# Nanobody mutations against a zeta toxin domain

A phenylalanine lay at the heart of the binding site on this zeta toxin domain-containing protein from Bacteroidota. It sat among other hydrophobic side chains on the target's strands, bordered by polar loops and an arginine-bearing helix. Everything said here about structures and binding was computed, not measured.

Target sequence: MINRINELLKENESFAFETTLSTRSYKNKISKAKEQGYTVTLLFFWLDNIELAKERVKIRVKEGGHHIPEDVIERRYLKGIYNLFDIYLPIIDNVLIFDNSYGKHELIAQKIITEELDILNKNKFSHLKEYYDKKR

Starting nanobody: QVQLQESGGGLVQPGGSLRLSCAASGSLDGVIFMGWYRQDPGKGRELVALIFDDGQKLYAGSVKGRFTISRDNAKNTVYLEMSSLKPEDTAVYYCNALIARGPDYYEEFWGQGTQVTVSS

The two are predicted to dock like this:
Amino acid sequence: MINRINELLKENESFAFETTLSTRSYKNKISKAKEQGYTVTLLFFWLDNIELAKERVKIRVKEGGHHIPEDVIERRYLKGIYNLFDIYLPIIDNVLIFDNSYGKHELIAQKIITEELDILNKNKFSHLKEYYDKKR
Amino acid sequence: QVQLQESGGGLVQPGGSLRLSCAASGSLDGVIFMGWYRQDPGKGRELVALIFDDGQKLYAGSVKGRFTISRDNAKNTVYLEMSSLKPEDTAVYYCNALIARGPDYYEEFWGQGTQVTVSS
Repeated sequence: MINRINELLKENESFAFETTLSTRSYKNKISKAKEQGYTVTLLFFWLDNIELAKERVKIRVKEGGHHIPEDVIERRYLKGIYNLFDIYLPIIDNVLIFDNSYGKHELIAQKIITEELDILNKNKFSHLKEYYDKKR
Repeated sequence: QVQLQESGGGLVQPGGSLRLSCAASGSLDGVIFMGWYRQDPGKGRELVALIFDDGQKLYAGSVKGRFTISRDNAKNTVYLEMSSLKPEDTAVYYCNALIARGPDYYEEFWGQGTQVTVSS
């Protein structure tokens, strides 16, 4: 999940990326792309609980991915949500937020170029937002 | 694997209309969205419109009310109906698809592009 973003950022025209957003390092890459005239689109694939995130990492390890301790998975899950709201939503041109739980990709919220965040599924977005609100 | 072929571009006067088509070949199982980006010379591609697998639609603010995206599942074809065209809509229009192939595995596909020119 973490490593796909750097590959997409090397394409030259517009770029989209997907990640847990657990690090702040993408902020500088996004700012640089915007300075160069790119329109940046973030695809945020949310899992509606931490236990599902742990299960997804177990599948990746069996498929040849790196082992990640469960406490690290929990911290990254929460940090990604905190960074989405605190860092990335304010600076990214287009943000698409999906519920990626249980075999479907449901768009639950969107922000498109200078427009406010548009909430398409209030119950699921509220669930995502509760993780962010508990930070306080 | 998945190939996208655009058609319907051309020269049109301001205020005119065009219909772009994007025919897809190959398996669209797992499609998240299909849609359109456009590119001015010397700039990056800009989002125009997306249609999601569940039928939801998304438009850039600059084209809302003038452009309509639709999908014909029987033909694996996505359409962009463009009306009230302006000189600033002049661009190469690219069809785009995002397809999920596994839990954390996605593929992105692009067409070759079709030129739309709006000039008096």

Residues are numbered sequentially along each chain, not by an antibody scheme. In the starting model, that phenylalanine, target F98, met the binder's CDR1 and CDR2, while CDR3 reached the helix. All mutations were in the binder, and each variant was compared with its parent, the best design up to that point.

## A100L

Binder A100, in CDR3, only grazed target H105. Leucine here was predicted to be very damaging and was dropped. No reliable pose emerged, perhaps because the position had little room for a larger side chain.

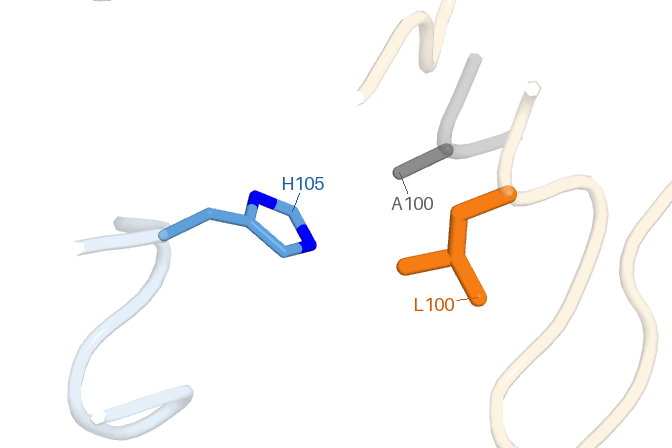
A100L beside target H105, with the old side chain in gray, the new one in orange and the target residue in blue. Here and below, any dashes link polar atoms that lie close in one sampled model; some don't hold up in repeat predictions, and the text doesn't count them.

## P103L

Binder P103, also in CDR3, rested against target R56. With leucine, the modelled interaction got stronger, and this variant became the parent. L103 kept the contact and added target I59, although binder R45 and Y106 lost their packing against target E13 and E18, respectively. The longer side chain probably covered more of the helix's nonpolar surface.

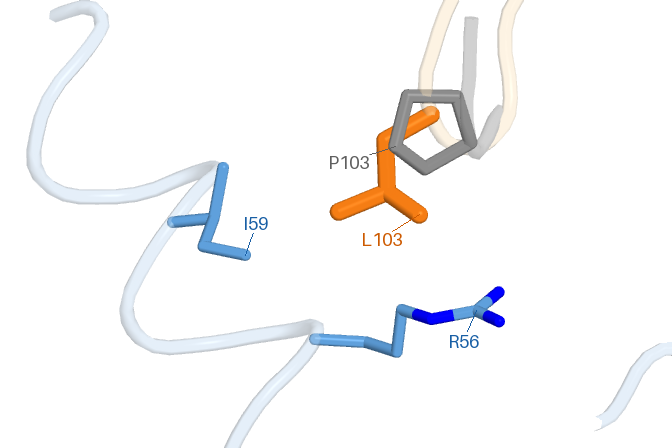
P103L with target R56 and I59.

## F52Y

In CDR2, binder F52 lay against target F98 and L107. The tyrosine variant was predicted to bind far worse and was discarded. It could not be placed with confidence, which suggests that this hydrophobic patch lacked space or a partner for the added hydroxyl.

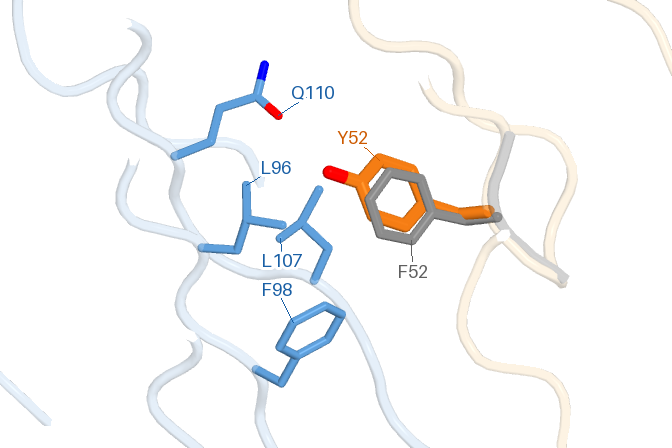
F52Y with target L96, F98, L107 and Q110.

## F52W+Q56Y+Y105R

Binder F52 contacted target F98 and L107, its CDR2 neighbour Q56 brushed target L107 and L120, and Y105 in CDR3 had no consistent partner. Together, the mutations made the modelled interaction much weaker, and none was kept. There was no dependable pose. Crowding by tryptophan is plausible, but its effect cannot be separated from the others.

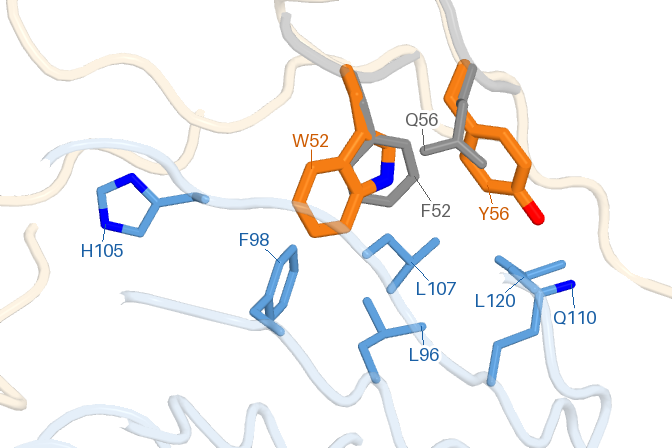
F52W and Q56Y laid onto the parent's pose, near target F98, L107 and L120.

## E108F

Binder E108, in CDR3, touched target I2. Phenylalanine was predicted to be tolerated, with no clear gain, so the parent stayed. The ring lay against target A16 and L43, and the backbones of binder G44 and G61 gained hydrogen bonds to target G37 and E115, respectively. These added contacts do not explain the unchanged outcome.

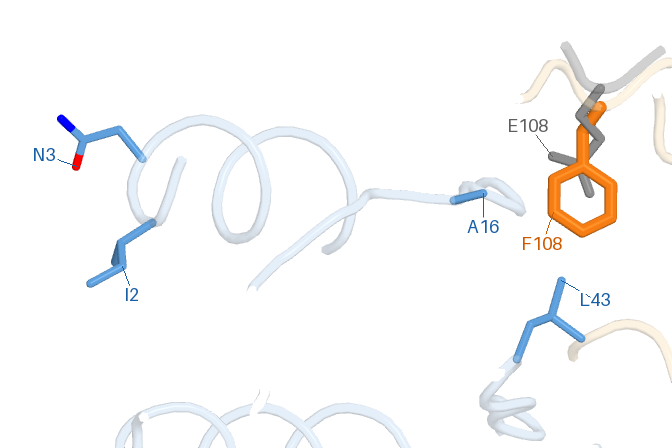
E108F with target I2, A16 and L43.

## Q56M

Binder Q56 made only glancing contact with target L107 and L120. Methionine was predicted to be damaging and was not retained. It packed against target L107, and binder F33 met target F98, but the pose shifted. A polar side chain may suit this edge of the site better.

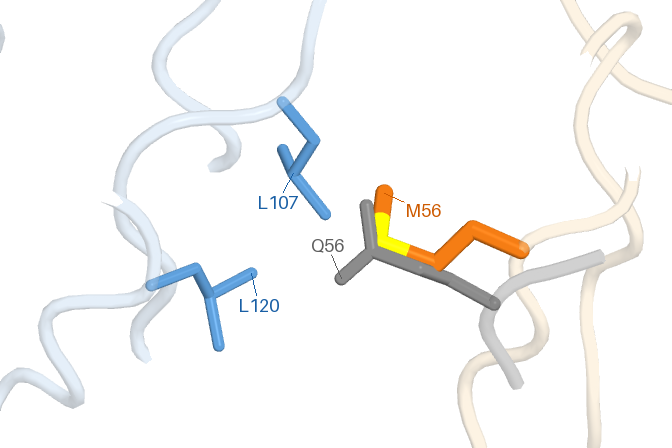
Q56M with target L107 and L120.

## I32T

Binder I32, in CDR1, nestled against target F45, F98 and H105. Threonine weakened the modelled interaction sharply, so isoleucine stayed. No convincing pose remained, possibly because a hydroxyl is costly to bury among these rings.

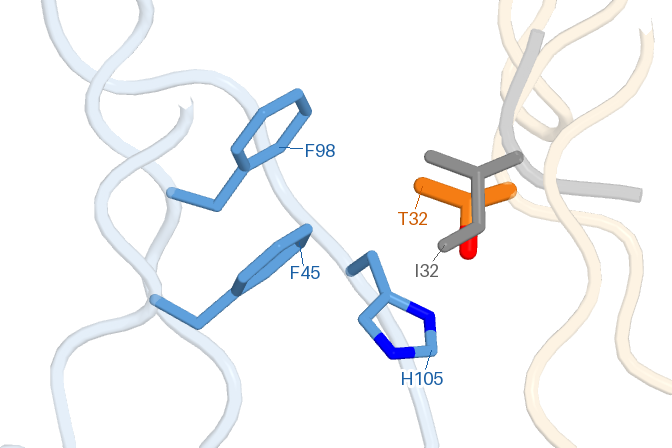
I32T with target F45, F98 and H105.

## L58N

Binder L58, in CDR2, leaned on target Q110 and I112. The asparagine variant was predicted to bind worse and was set aside. In a shifted pose, N58 met target L107, and binder K64 lost its salt bridge to target E115. Binder F33, L47 and L98 gained packing, which apparently did not make up for removing a hydrophobic anchor.

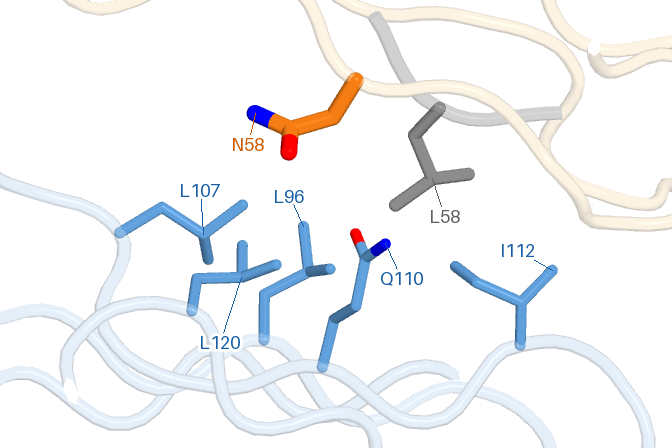
L58N with target L107, Q110 and I112.

## Y105E

Binder Y105 had no lasting contact with the target. Glutamate left predicted binding about the same and was not adopted. It found no steady partner either, suggesting that this side chain contributed little to the interface.

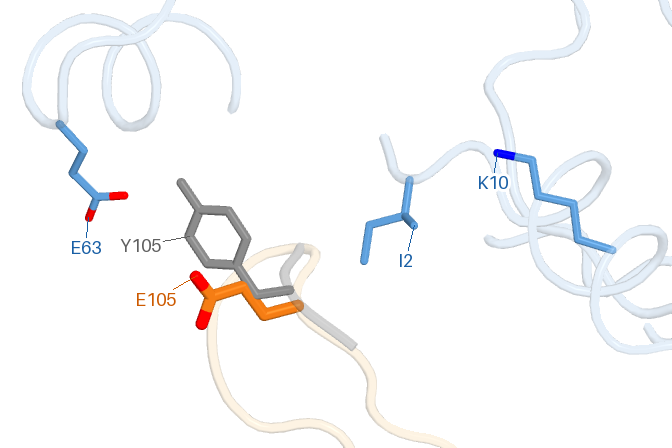
Y105E with target I2, K10 and E63.

## L103D

Binder L103 sat against target R56 and I59. Aspartate was predicted to be severely damaging, and leucine remained. The variant had no trustworthy pose. Despite the arginine's positive charge, this spot probably called for nonpolar packing against its carbon chain and the nearby isoleucine.

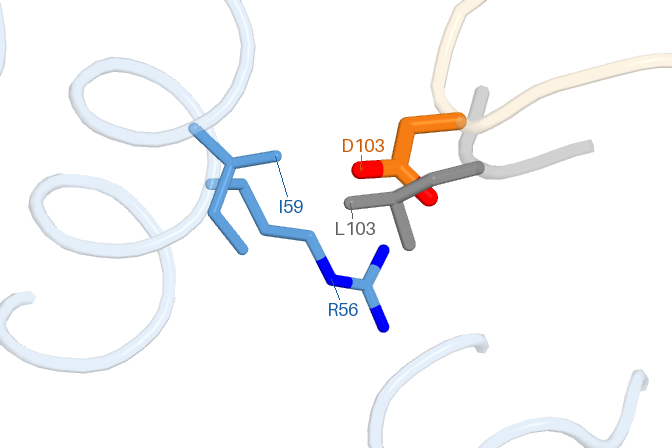
L103D with target R56 and I59.

## F52I

The ring of binder F52 pressed on target F98 and L107. Isoleucine was predicted to be advantageous and joined P103L in the parent. It kept both contacts, while binder D54 and Q56 gained hydrogen bonds to the backbone of target L107. Binder D104 also met target R60, though binder Y106 lost its packing on target H105. The smaller hydrophobic side chain may have let CDR2 settle closer to the strand.

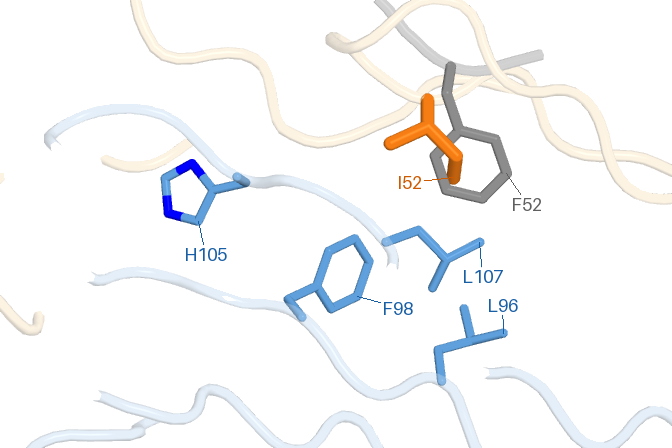
F52I with target L96, F98, H105 and L107.

## L58F

In this parent, binder L58 contacted target L96, Q110 and I112. With phenylalanine the modelled interaction was essentially unchanged, so leucine was kept. The ring held those contacts and reached target N94, and binder Q56 packed against target L107 and L120. Losses may have offset this, as binder D104 left target R60 and binder Y106 left target F45.

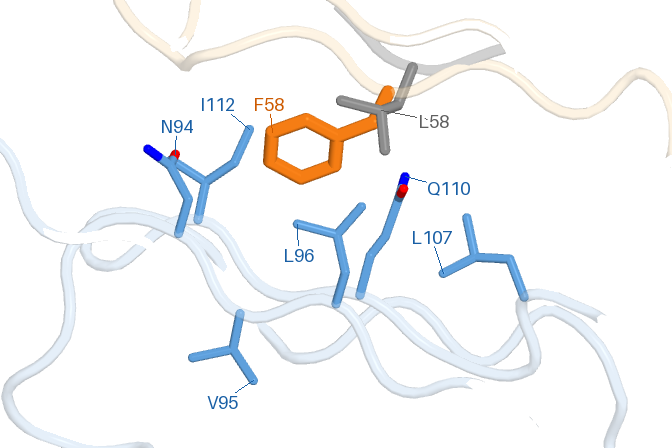
L58F with target N94, L96, Q110 and I112.

## A100S

Binder A100 lay just within reach of target H105. Serine was predicted to be tolerated, and the parent did not change. The contact stayed marginal. Given the leucine result, small size seemed to matter more here than polarity.

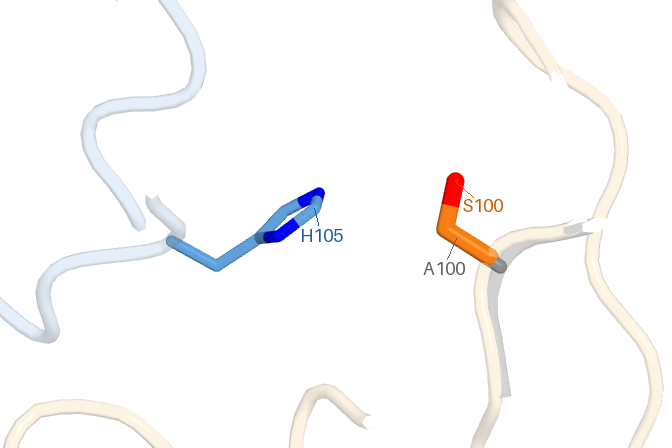
A100S with target H105.

## I32V+D53S+Q56K

Binder I32 contacted target F45, F98 and H105. In CDR2, D53 had no stable partner, and Q56 hydrogen-bonded to the backbone of target L107. The variant was predicted to bind better, and all three mutations were carried forward.

Binder V32 kept target F98 and H105, and binder S53 grazed that histidine. Binder K56 retained the backbone bond, packed against target L120 and formed a salt bridge with target E106. Binder Y106 regained packing and a hydrogen bond with target H105. Better charge pairing near target E106 may have helped, but none of these mutations was tested alone.

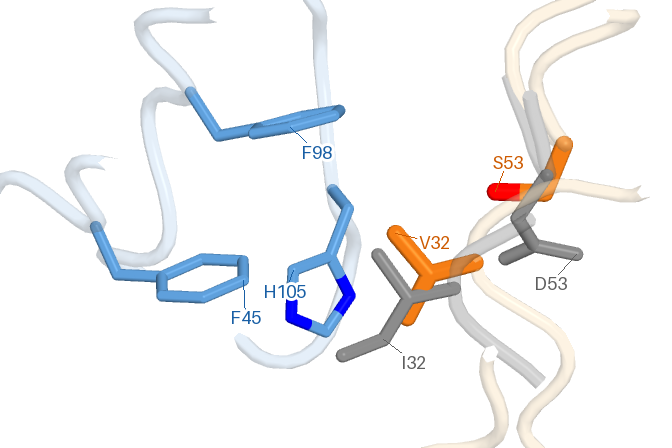
I32V and D53S with target F45, F98 and H105.

## I52F+S53G+L58W

Within CDR2, I52 lay on target F98 and L107, S53 skimmed target H105, and L58 touched target L96 and Q110. The combination was predicted to bind much worse and was dropped. No reliable pose was found. Two larger rings may have crowded the strands, or glycine may have loosened the loop.

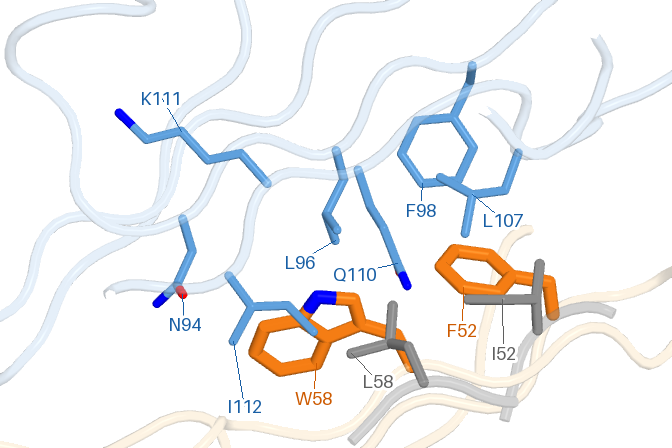
L58W and I52F with target L96, F98, L107 and Q110.

## D104S

Binder D104, in CDR3, packed against target R60 and formed a salt bridge with it. The modelled interaction held steady with serine, and the parent was retained. S104 scarcely reached the arginine, so the salt bridge probably added little, as is common for charge pairs exposed to water.

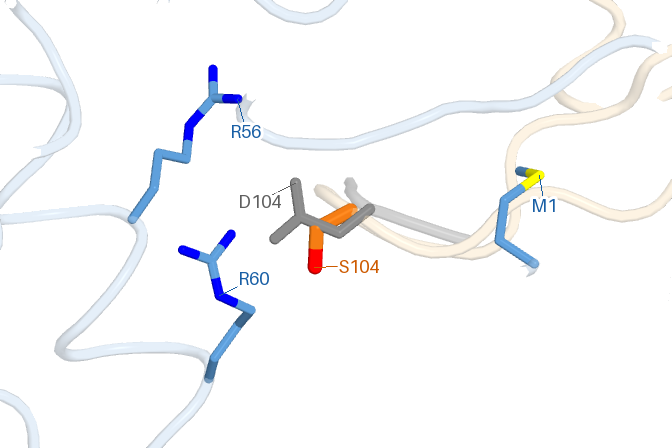
D104S with target R56 and R60.

## L103M

Binder L103 rested on target R56 and I59. The methionine variant was predicted to bind about as well and did not replace the parent. It made the same contacts, consistent with a preference for a sizeable nonpolar side chain over one exact shape.

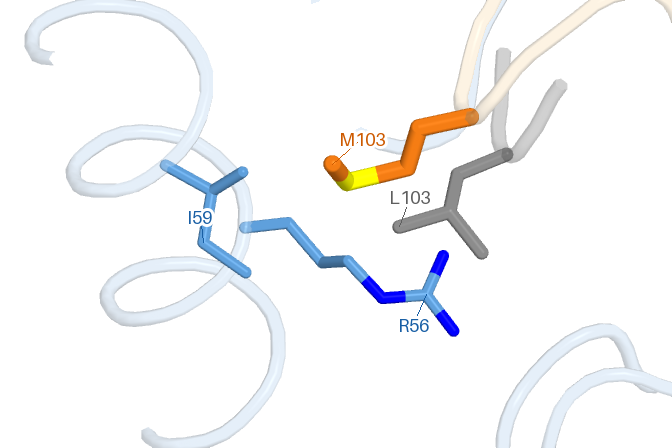
L103M with target R56 and I59.

## D54N

Binder D54, in CDR2, lay against target E106 and hydrogen-bonded to the backbone of target L107. Asparagine was predicted to be highly damaging and was rejected. The pose moved, N54 only brushed target E106, and binder K56 lost both its salt bridge and its backbone bond. The carboxylate may have organized this network by accepting a hydrogen bond while holding the lysine in place.

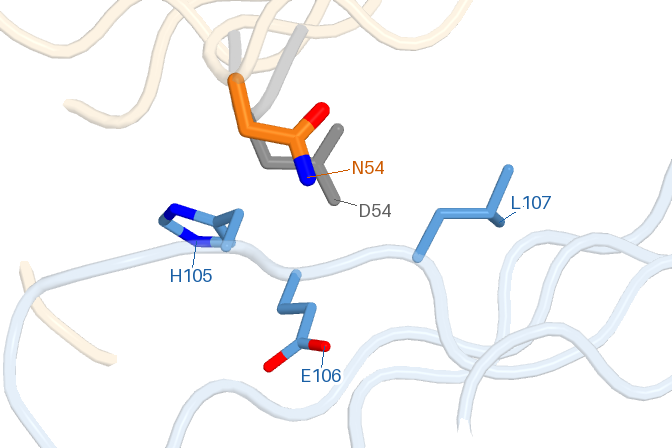
D54N with target H105, E106 and L107.

## P103L+F52I+I32V+D53S+Q56K

The best design overall carried these five mutations. It was predicted to bind far better than the starting nanobody, although confidence in its modelled interface was only moderate.

Final sequence: QVQLQESGGGLVQPGGSLRLSCAASGSLDGVVFMGWYRQDPGKGRELVALIISDGKKLYAGSVKGRFTISRDNAKNTVYLEMSSLKPEDTAVYYCNALIARGLDYYEEFWGQGTQVTVSS

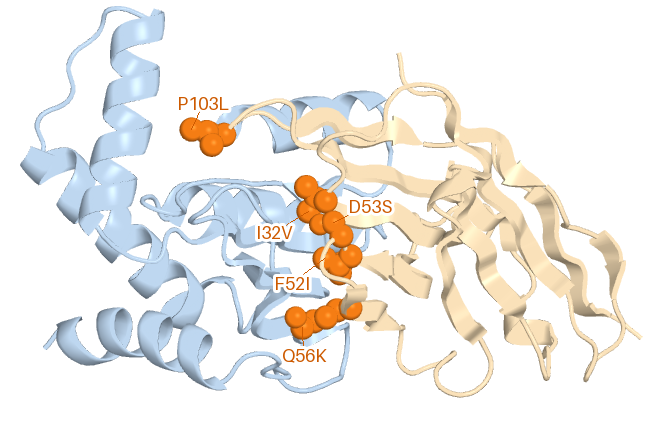
The whole final complex, with the target in pale blue, the binder in pale orange and the side chains that differ from the start as orange spheres.

## What this target wants from a binder

The predictions favored compact hydrophobic side chains over target F98 and L107: isoleucine at binder position 52, and valine or isoleucine at 32. Binder position 58 suited leucine or phenylalanine, and 103 suited leucine or methionine against target R56 and I59. Along target E106 and L107, the models favored binder D54, accompanied by K56, whose own contribution was not isolated. Binder F33, R45, G61, K64 and Y106 also made contacts in the final model but were never mutated.

Binder positions 104, 105 and 108 each tolerated the single mutation tried. The predictions argued against polar replacements at binder positions 32, 58 and 103, tyrosine at 52, methionine at 56, a bulky side chain at 100, and asparagine in place of D54.